The target is a DUF3617 family protein from Alphaproteobacteria.

Target sequence: MFGQLRPGTWGIRERGEDRARRVCLRSERDLVQLRHRGQSCRRIVIEDNASAATIQYSCGGSGYGRTSIRRESPDLVQLRTDGFDGGAPFSFEAEGRRVGDCR

Starting binder sequence: SPEAIRERHARIIRRLVKDLIKYALKNKKSLDEFKEELRILINHFGEKELAKEIAEEAIKEFKKLKKKLQ

Backbone model:
Amino acid sequence: MFGQLRPGTWGIRERGEDRARRVCLRSERDLVQLRHRGQSCRRIVIEDNASAATIQYSCGGSGYGRTSIRRESPDLVQLRTDGFDGGAPFSFEAEGRRVGDCR
Amino acid sequence: SPEAIRERHARIIRRLVKDLIKYALKNKKSLDEFKEELRILINHFGEKELAKEIAEEAIKEFKKLKKKLQ
Repeated sequence: MFGQLRPGTWGIRERGEDRARRVCLRSERDLVQLRHRGQSCRRIVIEDNASAATIQYSCGGSGYGRTSIRRESPDLVQLRTDGFDGGAPFSFEAEGRRVGDCR
Repeated sequence: SPEAIRERHARIIRRLVKDLIKYALKNKKSLDEFKEELRILINHFGEKELAKEIAEEAIKEFKKLKKKLQ
């Protein structure tokens, strides 16, 4: 699935939010670890095919999560992520759309 | 409410456990290997009694499904 996504800057908009956060998509963890960005975490690939992936990841004491991503095009994904940031639960859906190149 | 927060935590962890069982069965993990992965997963859950309940349920489900694949 991730090899089917165009690299570049992606806007990630959580459902219910007005603004998108921008991330540079360099590797799959840039979309998988939205609440644990920049952390080197242990990953388990639950599912990964041409149109969808589900990844679980653990960042030790910083928490862990599960991200499910569905590819609608090389520039558009729908994702859902659930987990714990430290001890604080998170659960949200988001749309990711490629908006340009990374600077 | 405290009950709603507990239910939200339980819902999240049960979803993750369900996927872990699927992973462990697909990759033909032993019961001991599954238990270790399960322990790592639930150590992040702050409600110890509920975490113990979820772990016991998960072990039973893994055993049941593994038996069906024989």

All structures and outcomes here are computed by a prediction model, not measured, and real binding may differ.

The first mutant changes the binder's Asp19 to Lys in helix 1 and Glu37 to Ala in helix 2. Asp19 forms a salt bridge with the target's Arg66 and touches its Ile46, while Glu37 pairs with its Arg42 and touches its Ile44. Predicted affinity is far lower, and the model cannot place the binder reliably. Removing both acids and setting a positive charge beside an arginine probably spoils the charge match.

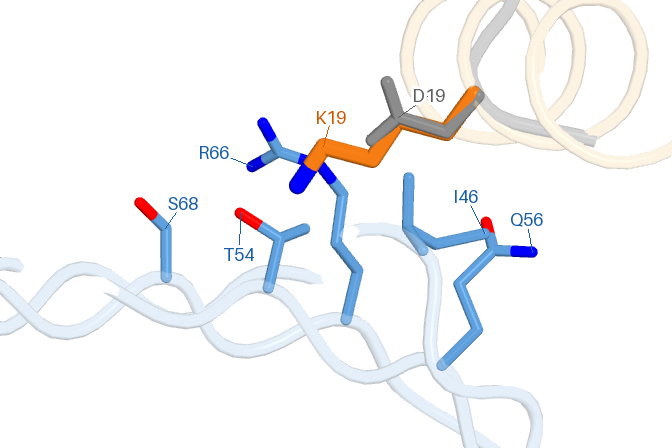
Asp19 to Lys, laid onto the earlier pose near the target's Ile46 and Arg66, with the old side chain gray, the new one orange and target residues blue. Dashes in these pictures mark polar contacts in a single prediction; a bond that most other predictions lack is treated as absent in the text.

Next come Arg15 to Tyr, Leu16 to Asp, Asp19 to Tyr and Lys22 to Phe, all in helix 1. Arg15 pairs with the target's Asp82, Leu16 rests on its Tyr64 and Arg66, Asp19 pairs with Arg66, and Lys22 has no lasting contact. This mutant comes out far behind in the prediction, again with an uncertain pose. Lost salt bridges and a charge at a hydrophobic position are plausible causes.

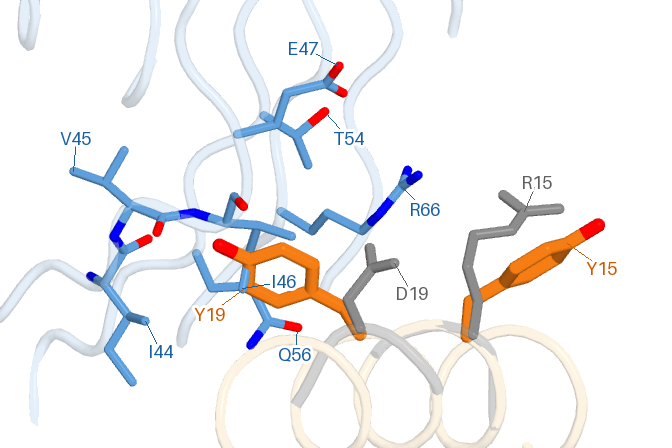
Asp19 to Tyr and Arg15 to Tyr, laid onto the earlier pose near the target's Ile46, Gln56 and Arg66.

Arg8 to Phe replaces a helix 1 residue that only grazes the target's Pro89, Phe90 and Ser91. The edit is computed to be favorable and is kept. Phe8 settles against Pro89 and Ser91, probably because a flat ring covers proline better than a flexible, charged chain does.

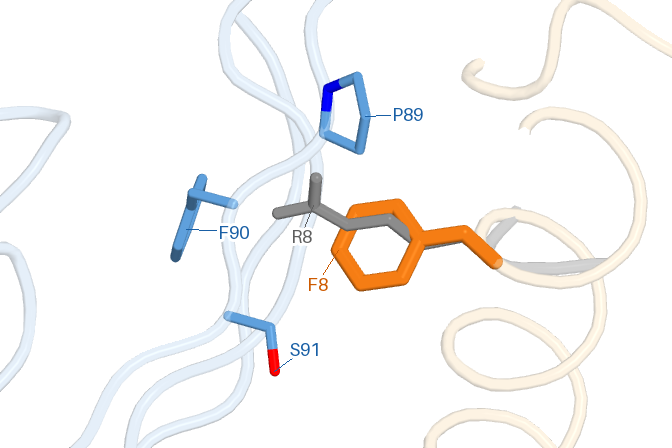
Arg8 to Phe beside the target's Pro89, Phe90 and Ser91.

Leu16 to Met alters the binder's contact with the target's Tyr64 and Arg66. Predicted affinity is much higher, making this the best design so far. Met16 keeps those partners and adds the target's Gln56, to which its backbone hydrogen-bonds. The pose shifts, bringing the binder's Ile5 and Phe8 onto the target's Phe84 and moving Ile12 off it. Flexible methionine may seat the helix better among these particular neighbors.

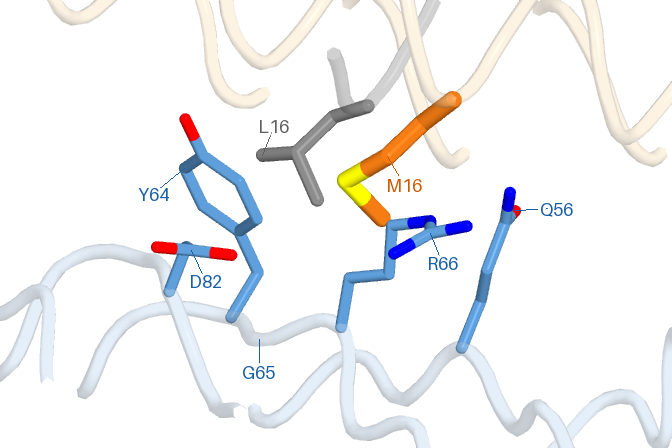
Leu16 to Met among the target's Gln56, Tyr64, Arg66 and Asp82.

The following mutant combines His9 to Phe in helix 1 with Glu36 to Lys in helix 2. His9 now hydrogen-bonds to the target's Tyr64 and touches its Phe84, whereas Glu36 has no regular partner. The pair comes out ahead in the prediction, and both edits carry forward. In a shifted pose, Phe9 lies on the target's Pro89, Phe90 and Ser91, and Met16 reaches its Asp82. Lys36 stays clear of the target, so hydrophobic burial of Phe9 is the likelier explanation, though neither edit is tested alone.

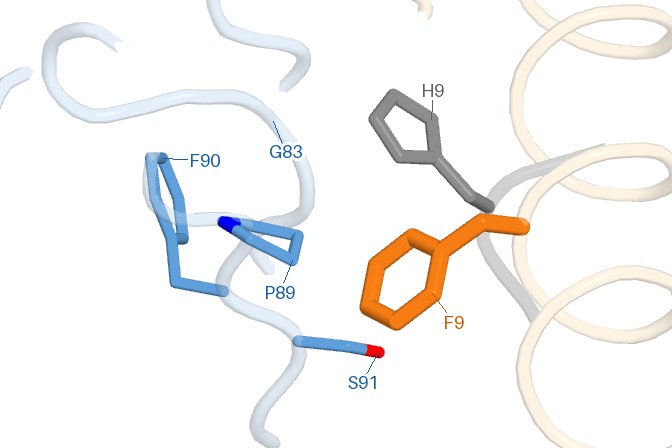
His9 to Phe near the target's Pro89, Phe90 and Ser91, with the old binder laid onto the new pose.

Asp19 to Ser removes the acid that pairs with the target's Arg66 and touches its Ile46. Predicted affinity is lower than for the best design so far. Ser19 still touches Ile46 and hydrogen-bonds to Arg66, but in this setting a neutral bond apparently does not replace the salt bridge.

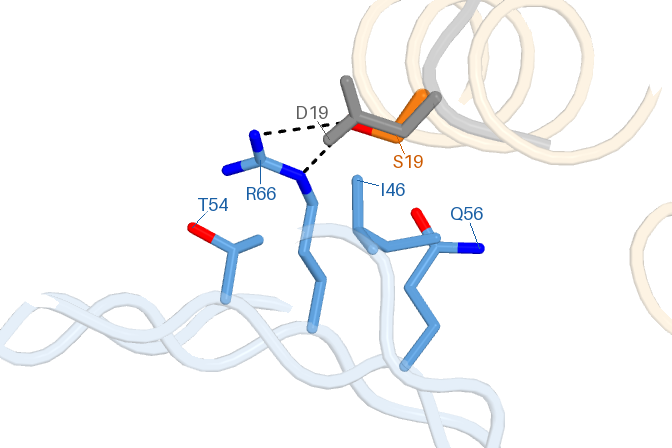
Asp19 to Ser beside the target's Ile46 and Arg66.

Met16 to Leu reverts a residue that now spans the target's Gln56, Tyr64, Gly65, Arg66 and Asp82. The reversion is computed to be strongly unfavorable. Leu16 retains the backbone bond to Gln56 but loses Gly65 and Asp82, suggesting that methionine's reach matters in this version of the binder.

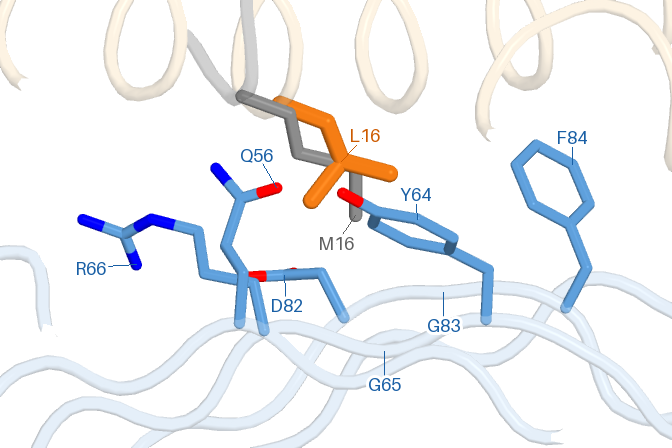
Met16 to Leu among the target's Gln56, Tyr64, Gly65, Arg66 and Asp82.

Another mutant joins Met16 to Leu with Ile12 to Val, Lys36 to Glu and, in helix 3, Lys52 to Arg. Ile12, in helix 1, shares the target's Asp82 with Met16, and neither lysine has a steady contact. In the prediction it falls far behind. Val12 moves to the target's Gly83 and Phe84, and Leu16 touches its Tyr64, Arg66 and Phe84. Losing methionine could account for the drop, so little can be said of the other edits.

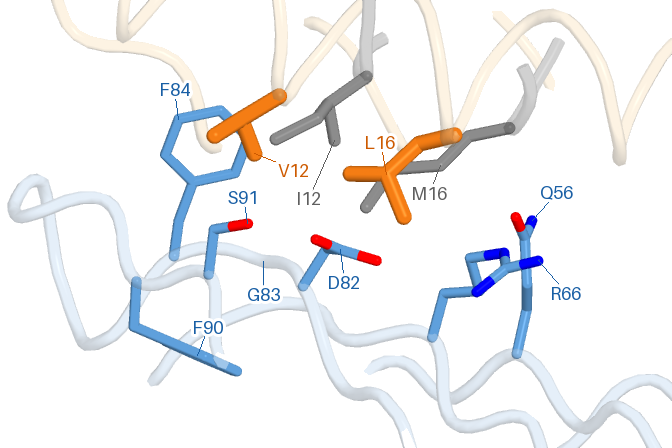
Met16 to Leu and Ile12 to Val near the target's Arg66, Asp82, Gly83 and Phe84.

Ile13 to Arg and Arg15 to Met are made together in helix 1. Ile13 leans on the target's Phe84, while Arg15 touches its Arg66 and sits near the like charge of its Arg80. The prediction puts this mutant behind. Met15 keeps the Arg66 contact, but Arg13 only brushes the target's Tyr64 and Phe84. Losing hydrophobic cover there may outweigh any relief from repulsion.

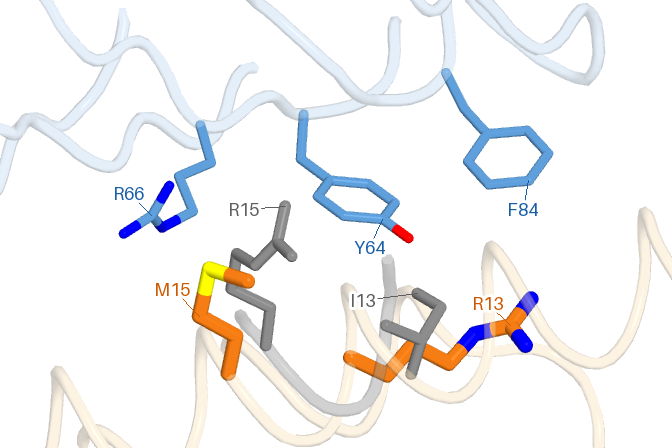
Arg15 to Met and Ile13 to Arg near the target's Tyr64, Arg66 and Phe84.

A broader mutant carries Phe9 to Met, Leu20 to Ile, Leu41 to Arg and Phe45 to Tyr. Phe9 covers the target's Pro89 to Ser91, and Leu20 in helix 1 skims its Ile44, Ile46 and Gln56. Leu41 in helix 2 meets the target's Tyr64, and Phe45 in the following loop meets its Phe84. Predicted affinity is much lower. The binder docks differently, with Arg41 bonding to the backbone of the target's Gly83 and Phe90, Tyr45 on its Arg66 and Ile20 on its Phe84. Disturbing several hydrophobic contacts at once probably undoes the earlier fit.

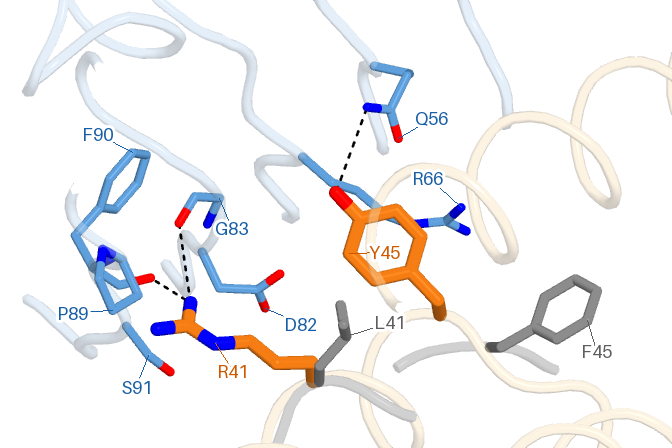
Leu41 to Arg and Phe45 to Tyr near the target's Arg66, Gly83, Pro89 and Phe90, with the old binder laid onto the new pose.

Leu41 to Tyr, alone, enlarges a side chain that rests on the target's Tyr64. This edit is computed to be highly unfavorable. Tyr41 turns to the target's Ile44, Gln56 and Tyr57, hydrogen-bonding to the Gln56 backbone, while the binder's Ile12 and Met16 lose the target's Asp82. The ring seems too bulky for leucine's place.

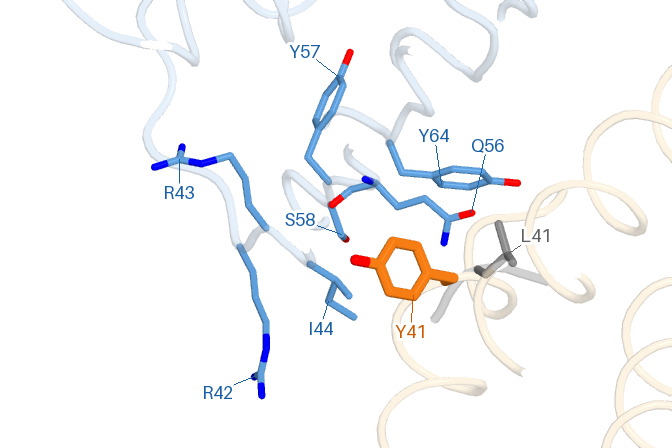
Leu41 to Tyr near the target's Ile44, Gln56, Tyr57 and Tyr64.

Leu41 to Tyr is then paired with Leu20 to Met, changing both the contact with the target's Tyr64 and the light touch on its Ile44, Ile46 and Gln56. The mutant comes out well behind in the prediction and has no dependable pose. Methionine at 20 evidently does not compensate for the tyrosine.

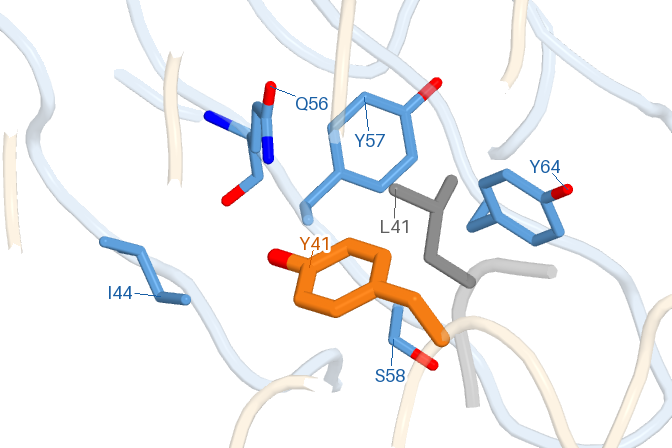
Leu41 to Tyr with the target's Ile44, Gln56, Ser58 and Tyr64.

Phe8 to Arg and Met16 to Leu restore starting residues, replacing a ring on the target's Ser91 and the side chain stretching from its Gln56 to Asp82. Predicted affinity is far lower. Arg8 touches the target's Pro89, and Leu16 lies on its Tyr64 and Arg66 without reaching Asp82. This agrees with the earlier single edits at both positions.

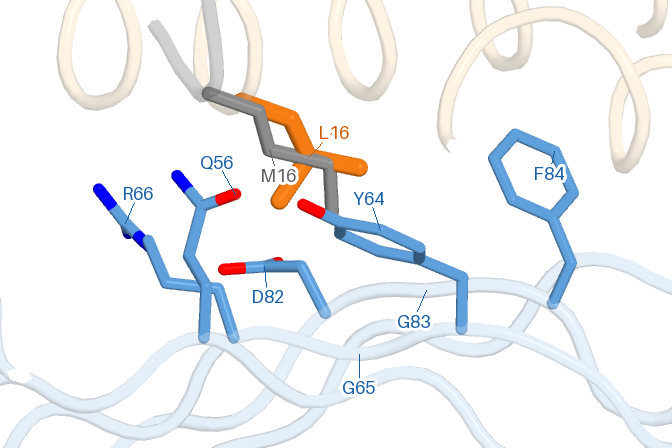
Met16 to Leu near the target's Gln56, Tyr64, Arg66 and Asp82.

The next mutant combines Met16 to Leu, Asp19 to Ser, Leu20 to Ile and Phe45 to Ser. Met16 spans the target's Gln56 to Asp82, Asp19 pairs with its Arg66, Leu20 lightly meets its Ile44, Ile46 and Gln56, and Phe45 touches its Phe84. The combination comes out ahead in the prediction and becomes the best design so far. Ser19 hydrogen-bonds to Arg66, Ile20 grazes the target's Gln56 and Tyr64, and the binder's Phe9, Ile12, Leu16 and Ser45 all touch Phe84. Since the edits at 16 and 19 are each unfavorable alone, context must matter. Shrinking residue 45 may let helix 1 close around Phe84, but the contacts do not establish which edit is responsible.

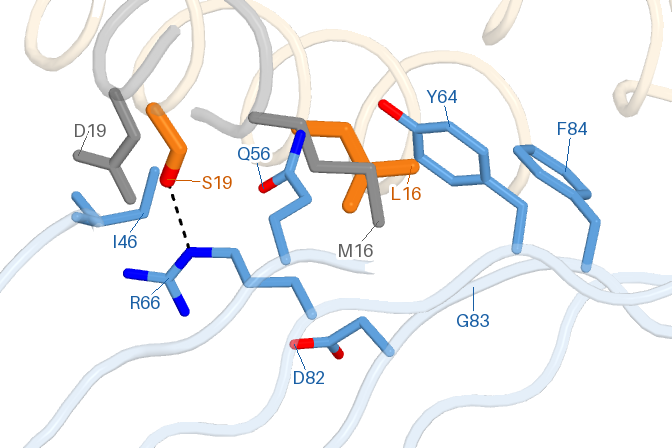
Met16 to Leu and Asp19 to Ser among the target's Ile46, Gln56, Tyr64, Arg66 and Phe84.

His44 to Ser shortens a helix 2 residue that hydrogen-bonds to the backbone of the target's Cys59 and Gly63 and touches its Ser62 and Tyr64. Predicted affinity is essentially unchanged, and His44 stays. Ser44 keeps only Tyr64, so those backbone bonds seem to add little, perhaps because water can replace them.

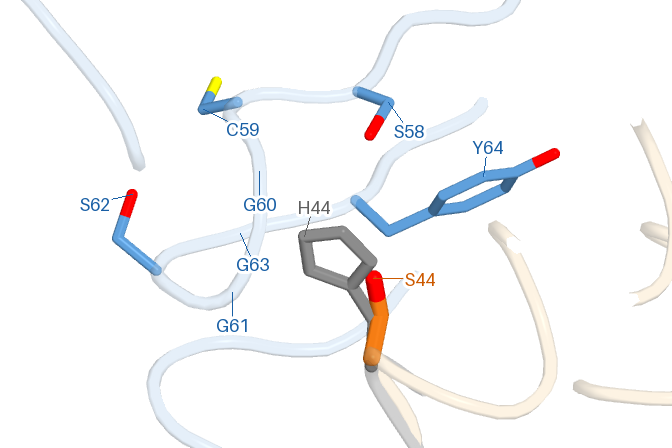
His44 to Ser beside the target's Cys59, Ser62, Gly63 and Tyr64.

Leu41 to Ile reshapes a side chain now lying on the target's Tyr64 and Phe84. The edit is computed to be about neutral and is not adopted. Ile41 keeps Tyr64 but loses Phe84, while the binder's Ile20 gains firmer contact with the target's Gln56. An aliphatic residue of the same size appears to serve equally well.

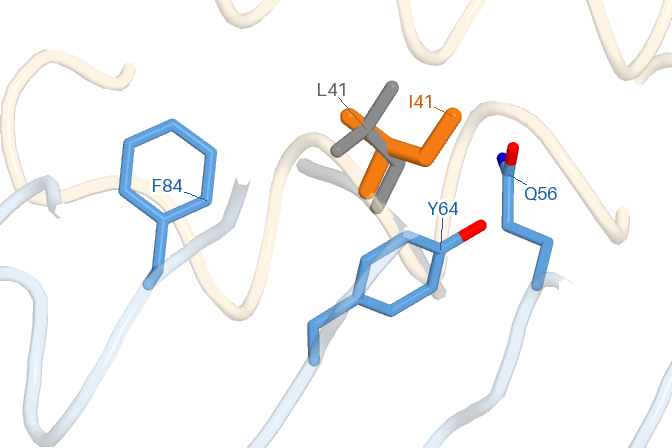
Leu41 to Ile near the target's Gln56, Tyr64 and Phe84.

The best design overall carries Arg8 to Phe, His9 to Phe, Asp19 to Ser, Leu20 to Ile, Glu36 to Lys and Phe45 to Ser, with leucine back at 16. Its predicted affinity is far higher than the starting binder's, and its interface is modelled with confidence.

Final binder sequence: SPEAIREFFARIIRRLVKSIIKYALKNKKSLDEFKKELRILINHSGEKELAKEIAEEAIKEFKKLKKKLQ

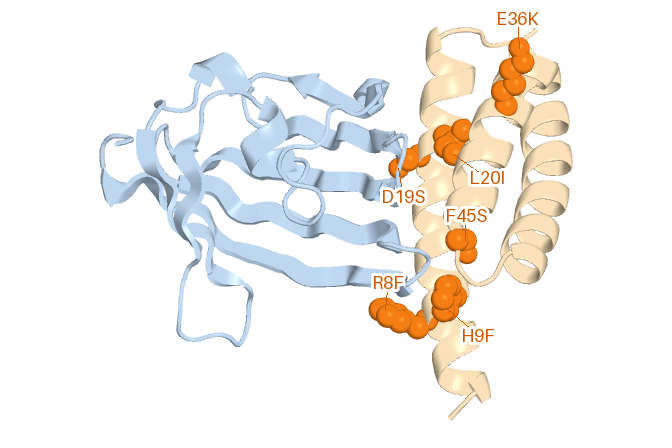
The final complex, with the target pale blue, the binder pale orange and side chains that differ from the start as orange spheres.

The predictions favor hydrophobic cover over the target's Tyr64, Phe84 and Pro89. On the binder, that means phenylalanine at 8 and probably 9, aliphatic residues at 12 and 13, and leucine or isoleucine at 41. Position 16 needs a hydrophobic residue matched to its neighbors: methionine is favored alongside Asp19, Leu20 and Phe45, while leucine does well with Ser19, Ile20 and Ser45.

Around this core, the favored design offers a polar partner at 19 for the target's Arg66, Glu37 for its Arg42 and Arg15 for its Asp82, while position 44 tolerates serine. The predictions argue against tyrosine at 41 and, less firmly because the edits came in groups, against charges at 13, 16 or 41 and removing both acids that face the target's arginines. They also favor judging positions 16, 19, 20 and 45 together, since edits that are unfavorable alone can belong to a better combination.